Researcher: The target is a disulfide oxidoreductase from Bacillales: MSQSHPVIEVFGADIICASCVNAPSSKDTYEWLQAAISRKYPEQPFTIRYIDIEGVIDNERDQDYANRIQEDEFFYPLVLVNDEVVGEGYVQIKPVFTALESAGFVPTEE

The starting antibody Fv, numbered sequentially along each chain (H: heavy, L: light), is: VH: EVQLVESGGGLVQPGGSLRLSCAASGFTISDDAIHWVRQAPGKGLEWVAYIKASRGKTSYADSVKGRFTISADTSKNTAYLQMNSLRAEDTAVYYCARRSSGLPSGFLYWGQGTLVTVSS VL: DIQMTQSPSSLSASVGDRVTITCRASQSVDYALAWYQQKPGKAPKLLIYSASNLQSGVPSRFSGSRSGTDFTLTISSLQPEDFATYYCQQYLRLPWTFGQGTKVEIK

Folding the sequences together gives this model.
């Protein structure tokens, strides 16, 4: 039985919403998630990638999410773990950790 | 500051037509999707349609496809719901609604609603 | 289409009680779920988005959680102003769909 590493995806854009006081940028969310996951689950491999919704997108699945964000079905940053949407806008860490633990991650503390 | 005001509701016979308006202020209607959500008396909420004018995108619930048309007039900052071939089951309060831009994702902004009654 | 089933359809509770309302999706909606409060004659008011995120200005006694396709709205200590009908809504896939509603009555 083979297992692949979890994949976290952050769909984002450079512009911070003008009405969103103190909101982190999409890149800040990407970096914060990478750091937080590494701290909670040391030495447990994962892939995290950033998708610019206004950039060149080379596959239909990512383009579909990017289009839906631009059509106001979701707000950026949109975060997925193993193809599940776990948050949008101001992303909370608990749903991300829950999704990773469902995929087999084990936290360092009990 | 964001406001949505519906108008155009009223009494109409089955098979008739009615056009609802959703006047927007505090934002530019072409920049954000506008949705219609309806609620039959004493019943729950039903999503009806949306328009994202700047993307040329519309979508409709199956219950209204072919009968209802959503549109926008950017010069008046107003969205419209043209309702044709009305049926008794279309009787409802019709709300226009908008999702927040940025952080929140649900329907944050709603109008007060306009009542459509389809009755002989 | 994704069907959202709420339970219970109504409940009565006393001020101070913990109240839970559940919403089940017919298929995965991921975390793309919102909760609304609606008082008679008024438009719905957004309480929770992304299953567990509290909307600004909503009292902290409201919370949301997810277990698979089951979602829960909790009011930790019911207040008189919480008399209302509550709706869940999925927004993962069009057409967006609402639960049938749960009416909360204060004893």
């Amino acid at each position: 039985m083979s297992q692949s590493h979890p994949v976290i995806e952050v769909f984002g854009a450079d512009i911070i919403c003008a009405s969103c006081v103190n909101a982190p940028s999409s890149k800040d969310t990407y970096e914060w998630l990478q750091a937080a996951i590494s701290r909670k689950y040391p030495e447990q491999p994962f892939t995290i990638r950033y998708i610019d919704i206004e950039g060149v997108i080379d596959n239909e699945r990512d383009q579909d999410y990017a289009n839906r964000i631009q059509e106001d079905e979701f707000f950026y940053p949109l975060v997925l773990v193993n193809d599940e949407v776990v948050g949008e806008g101001y992303v909370q860490i608990k749903p991300v950790f829950t999704a990773l633990e469902s995929a087999g991650f084990v936290p360092t503390e009990e | 500051e964001v406001q949505l005001v519906e108008s155009g509701g009223g009494l109409v016979q089955p098979g008739g037509s009615l056009r609802l308006s959703c006047a927007a202020s505090g934002f530019t209607i072409s920049d954000d999707a506008i949705h219609w959500v309806r609620q039959a008396p004493g019943k729950g909420l039903e999503w009806v349609a949306y328009i994202k004018a700047s993307r040329g995108k519309t979508s409709y619930a199956d219950s209204v496809k072919g009968r209802f048309t959503i549109s926008a007039d950017t010069s008046k900052n107003t969205a419209y719901l043209q309702m044709n071939s009305l049926r008794a089951e279309d009787t409802a309060v019709y709300y226009c609604a908008r999702r927040s831009s940025g952080l929140p994702s649900g329907f944050l902004y709603w109008g007060q609603g306009t009542l459509v009654t389809v009755s002989s | 289409d994704i069907q959202m089933t709420q339970s219970p359809s109504s409940l009565s509770a006393s001020v101070g009680d913990r109240v839970t309302i559940t919403c089940r999706a017919s298929q995965s909606v991921d975390y793309a779920l919102a909760w609304y409060q609606q008082k008679p004659g008024k438009a719905p008011k957004l309480l929770i988005y992304s299953a567990s995120n509290l909307q600004s200005g909503v009292p902290s006694r409201f919370s949301g959680s997810r277990s698979g396709t089951d979602f829960t709205l909790t009011i930790s200590s019911l207040q008189p102003e919480d008399f209302a009908t509550y709706y869940c809504q999925q927004y993962l896939r069009l057409p967006w769909t609402f639960g049938q509603g749960t009416k909360v009555e204060i004893k």

Structures and binding outcomes alike are computed, not measured.

What does L: leucine 92 to isoleucine do?

Modeller: The predicted effect is negative. This CDR-L3 residue keeps its backbone hydrogen bond to target Arg68 and its packing against Phe74, and adds Val85, so the contacts don't explain the loss.

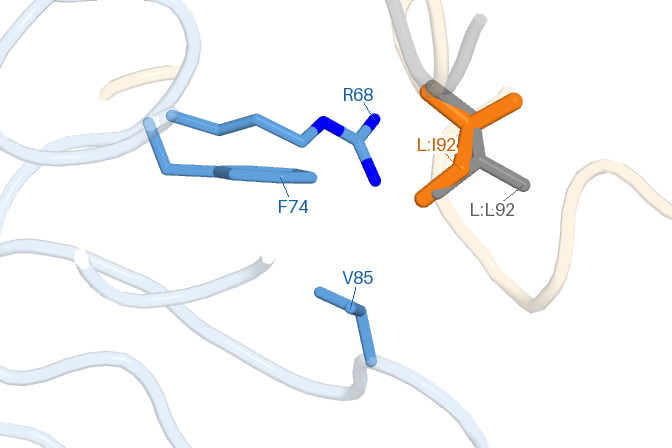
L: leucine 92 (gray) to isoleucine (orange), with target Arg68, Phe74 and Val85 (blue). In every panel, a dashed line is a polar contact in that particular model; the text counts only contacts that most of the models share.

Researcher: And L: tyrosine 31 to asparagine?

Modeller: It is computed to be strongly unfavorable, with no reliable binding pose. In CDR-L1, the tyrosine pairs backbones with target Val85 and lies against Val85, Val86 and Pro95. A small polar residue probably covers that hydrophobic patch poorly.

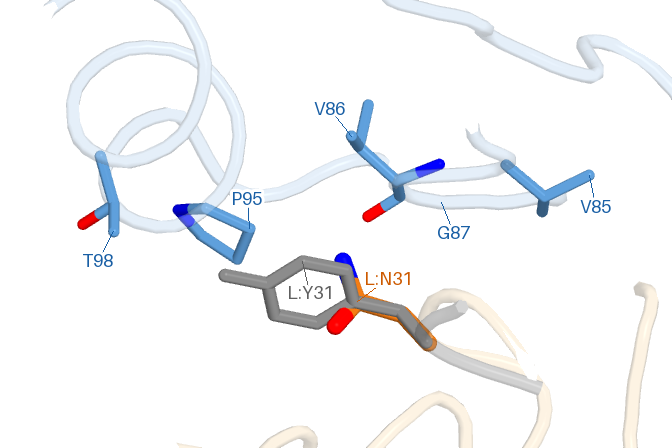
L: tyrosine 31 to asparagine, overlaid on the earlier pose by target Val85, Val86 and Pro95.

Researcher: H: arginine 99 to leucine?

Modeller: The predicted effect is strongly negative, and the pose becomes uncertain. This CDR-H3 arginine hydrogen-bonds to the target backbone at Asp72 and Glu73, touches Phe75 and forms a salt bridge with Glu88. Leucine cannot supply those polar interactions.

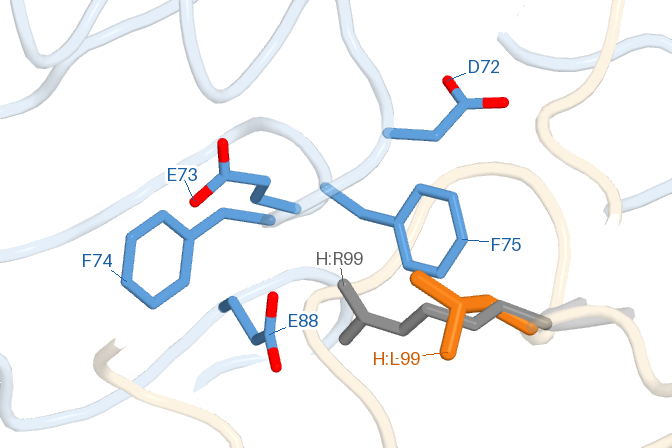
H: arginine 99 to leucine, overlaid on the earlier pose by target Asp72, Glu73, Phe75 and Glu88.

Researcher: What about L: aspartate 30 to tyrosine?

Modeller: That is computed to be very unfavorable, again without a dependable pose. Although near the like-charged target Glu84, the aspartate packs there and hydrogen-bonds to Val85's backbone. A ring may not fit.

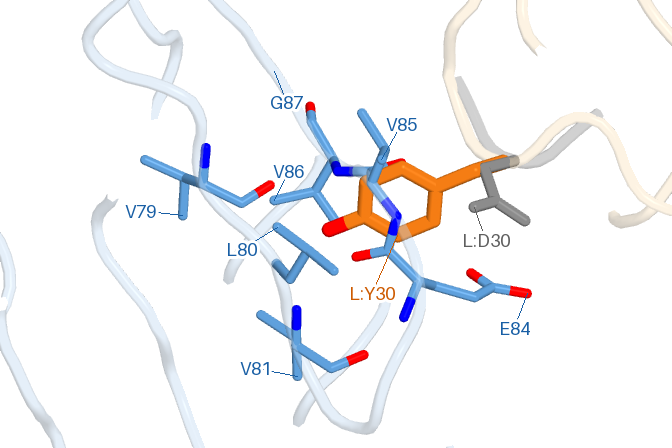
L: aspartate 30 to tyrosine, overlaid on the earlier pose by target Glu84 and Val85.

Researcher: L: tyrosine 31 to histidine?

Modeller: A large negative effect is predicted, and no convincing pose emerges. Histidine's smaller, more polar ring apparently cannot replace tyrosine against the target's valines and proline.

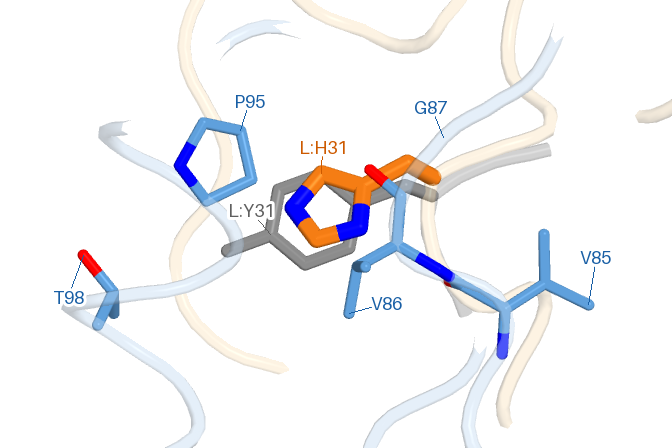
L: tyrosine 31 to histidine, overlaid on the earlier pose by target Val85, Val86 and Pro95.

Researcher: H: serine 105 to proline?

Modeller: This mutant is computed to be strongly favorable and becomes the current lead. The serine touched target Phe75 and hydrogen-bonded to Glu88, whereas proline has no stable contact. The pose shifts, however. H:Arg55 gains a salt bridge with target Asp72, and H:Ser101 meets Phe75 and Tyr90's backbone. Both H:Ala33 and the like-charged H:Asp32 leave Asp72. Proline may help by shaping CDR-H3.

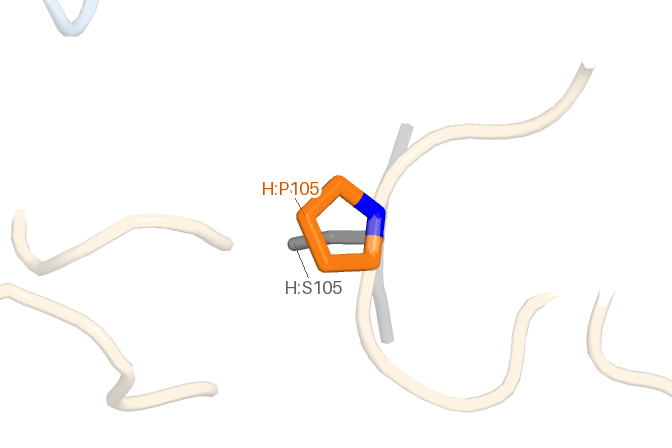
H: serine 105 to proline, with the old binder overlaid on the new pose and no target residue close enough to draw.

Researcher: How about H: tyrosine 50 to tryptophan, H: arginine 55 to leucine, H: serine 101 to glycine and L: tyrosine 31 to isoleucine together?

Modeller: The predicted effect is strongly negative, with no trustworthy pose. H:Tyr50 and H:Arg55 held target Asp72, H:Ser101 met Phe75 and Tyr90, and L:Tyr31 lay along Glu84 to Val86. No single mutation can be blamed.

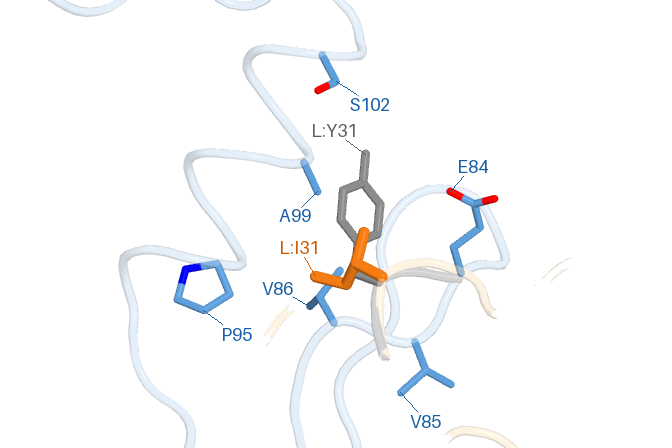
L: tyrosine 31 to isoleucine, overlaid on the earlier pose by target Glu84, Val85 and Val86.

Researcher: L: aspartate 30 to serine?

Modeller: It is computed to be highly unfavorable. Serine removes the charge conflict with target Glu84 but loses the hydrogen bond to Val85's backbone. L:Ser50 also lets go of target Val86, and L:Asn53 of Lys94, suggesting a looser light-chain fit.

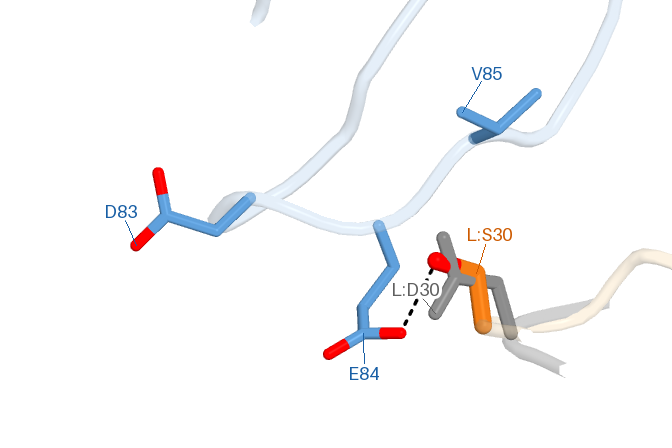
L: aspartate 30 to serine, beside target Asp83, Glu84 and Val85.

Researcher: What of H: aspartate 32 to tyrosine with L: alanine 32 to valine, L: serine 52 to aspartate and L: tyrosine 91 to arginine?

Modeller: The predicted effect is positive, making this the current lead. Where tyrosine only grazed target Glu88, L:Arg91 forms a salt bridge and also bonds to Glu73's backbone. L:Val32 rests against target Phe74 and Val85, while H:Tyr32 and L:Asp52 make little or no contact. The pose shifts, returning H:Ala33 to target Asp72 but breaking H:Arg55's salt bridge. Added positive charge plausibly suits this acidic surface, though no mutation is isolated.

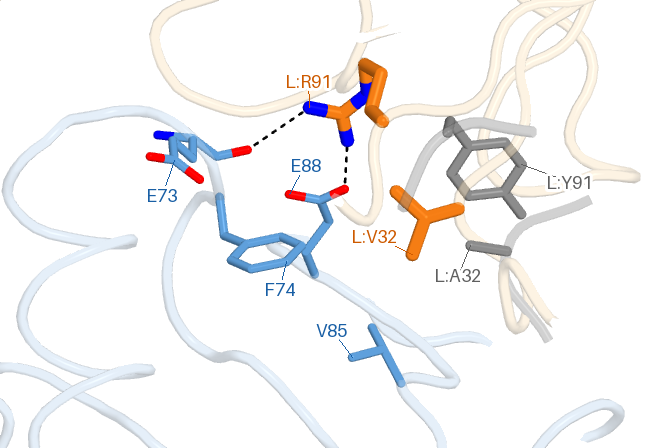
L: tyrosine 91 to arginine and L: alanine 32 to valine, with target Glu73, Phe74, Val85 and Glu88.

Researcher: L: arginine 93 to serine?

Modeller: The predicted effect is neutral, so the current lead stays. The arginine sat near the like-charged target Arg68, which serine merely brushes. That repulsion seems to cost little.

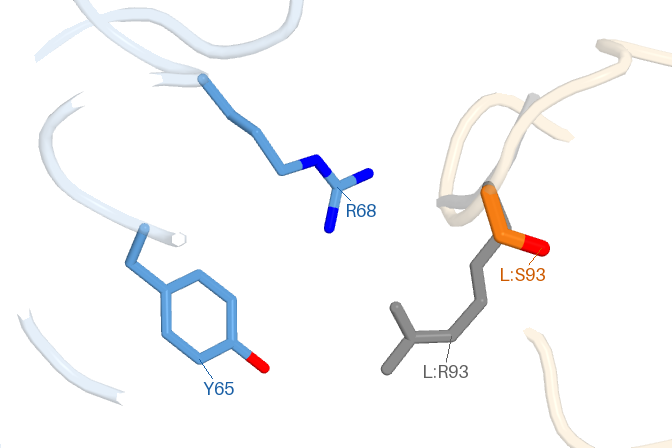
L: arginine 93 to serine, near target Tyr65 and Arg68.

Researcher: And H: tyrosine 32 to histidine, H: lysine 52 to asparagine, H: arginine 55 to aspartate and H: arginine 99 to isoleucine together?

Modeller: The combination is computed to be unfavorable. H:Asn52 loses lysine's hydrogen bond to target Gln70, H:Asp55 brings like charge to Glu71, and H:Ile99 keeps Phe75 but gives up a salt bridge with Asp72. H:His32 remains marginal. Stripping positive charge from beside an acidic loop is a likely collective cause.

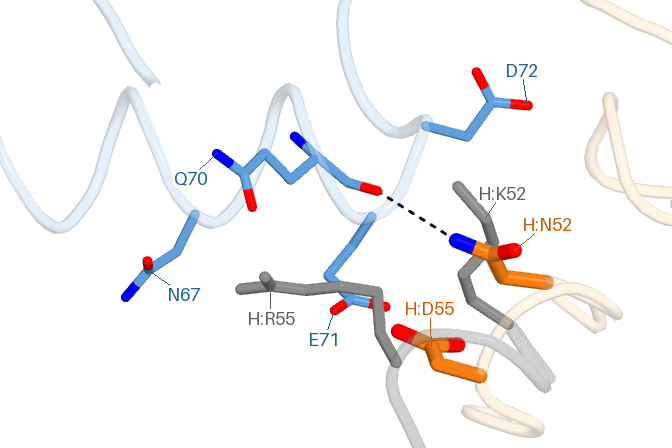
H: lysine 52 to asparagine and H: arginine 55 to aspartate, with target Gln70, Glu71 and Asp72.

Researcher: What about combining H: tyrosine 32 to tryptophan, H: tyrosine 50 to aspartate, H: serine 101 to leucine and L: asparagine 53 to serine?

Modeller: A negative effect is predicted. H:Asp50 loses the hydrogen bond to target Glu73, and L:Ser53 the one to Gln92. H:Leu101 trades a hydrogen bond to target Ser19 for packing against Cys17 and Ser19, and H:Trp32 hardly engages. The lost bonds may outweigh the added packing, but the mutations cannot be separated.

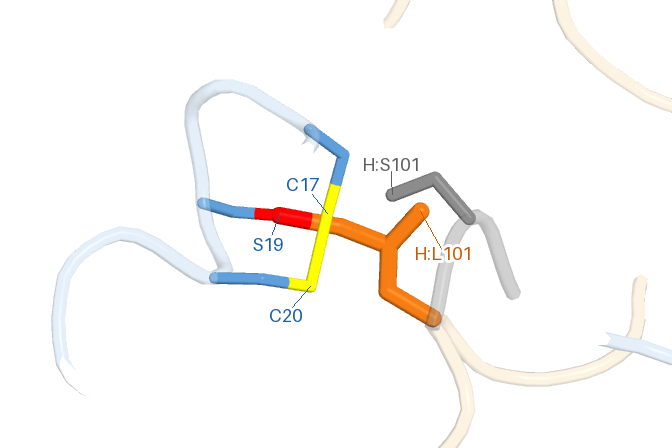
H: serine 101 to leucine, beside target Cys17, Ser19 and Cys20.

Researcher: H: arginine 55 to lysine?

Modeller: It is computed to be about neutral and is not kept. Lysine retains the charge and the contact with target Gln70, while losing Glu71 seems unimportant.

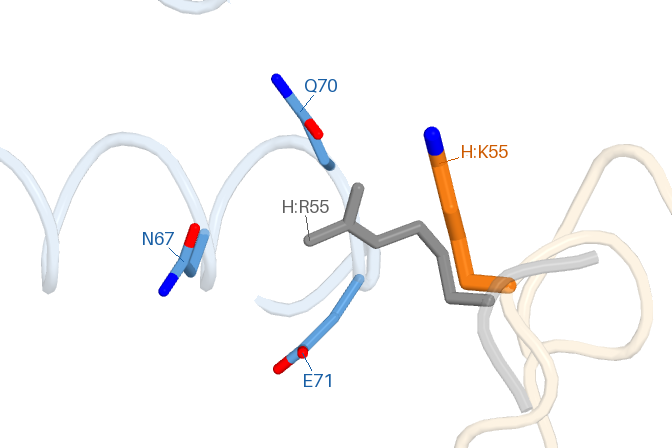
H: arginine 55 to lysine, near target Asn67, Gln70 and Glu71.

Researcher: H: leucine 103 to proline?

Modeller: The predicted effect is positive, and this becomes the current lead. Leucine touched target Gly89 and Tyr90, and proline adds Cys20 and Phe75. H:Pro104 now meets target Tyr90, although H:Ser101 loses its bond to Ser19. The compact ring probably seats CDR-H3 more snugly.

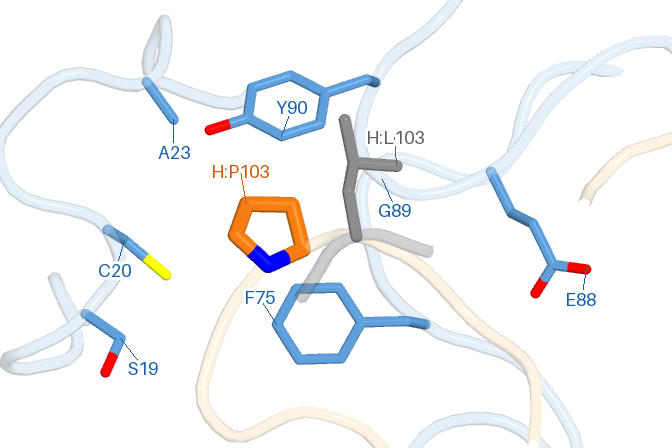
H: leucine 103 to proline, among target Cys20, Phe75, Gly89 and Tyr90.

Researcher: And L: aspartate 30 to serine in this background?

Modeller: It is computed to be unfavorable. Serine keeps the hydrogen bond to target Val85 here, so that bond alone cannot explain the preference for aspartate. Packing against Glu84 is lost, as is L:Asn53's against Gln92.

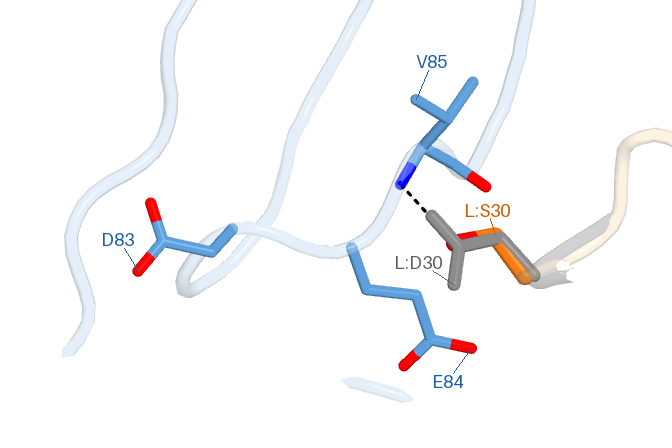
L: aspartate 30 to serine, with target Asp83, Glu84 and Val85.

Researcher: Which design is best overall?

Modeller: The one carrying H:Tyr32, H:Pro103, H:Pro105, L:Val32, L:Asp52 and L:Arg91, predicted to bind far better than the start: VH: EVQLVESGGGLVQPGGSLRLSCAASGFTISDYAIHWVRQAPGKGLEWVAYIKASRGKTSYADSVKGRFTISADTSKNTAYLQMNSLRAEDTAVYYCARRSSGPPPGFLYWGQGTLVTVSS VL: DIQMTQSPSSLSASVGDRVTITCRASQSVDYVLAWYQQKPGKAPKLLIYSADNLQSGVPSRFSGSRSGTDFTLTISSLQPEDFATYYCQQRLRLPWTFGQGTKVEIK

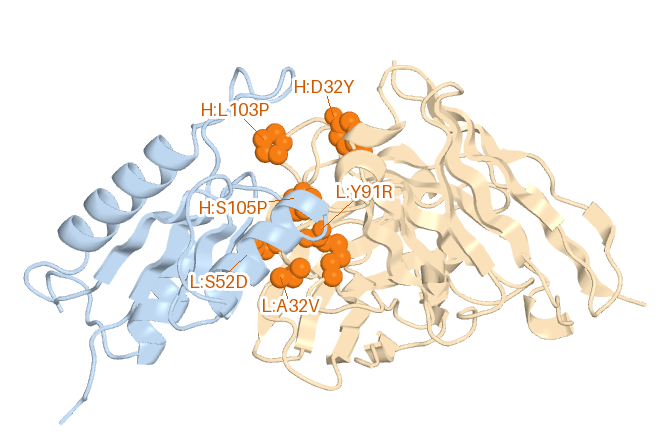
The final complex, with the target pale blue, the binder pale orange and changed side chains as orange spheres.

Researcher: What does this target want from a binder?

Modeller: The predictions favor positive side chains at H:52, H:55, H:99 and L:91, facing the target's Glu71 to Glu73 loop and Glu88, with H:Tyr50 bonding to Glu73. Along the target's Glu84 to Val86 strand, they favor L:Asp30 and L:Tyr31, with L:Val32 and L:Leu92 against Phe74. In CDR-H3, prolines suit H:103, by target Phe75 and Tyr90, and H:105. They argue against replacing L:Asp30 or L:Tyr31, putting aliphatic residues at H:99, or assuming that removing a like-charge pair will help.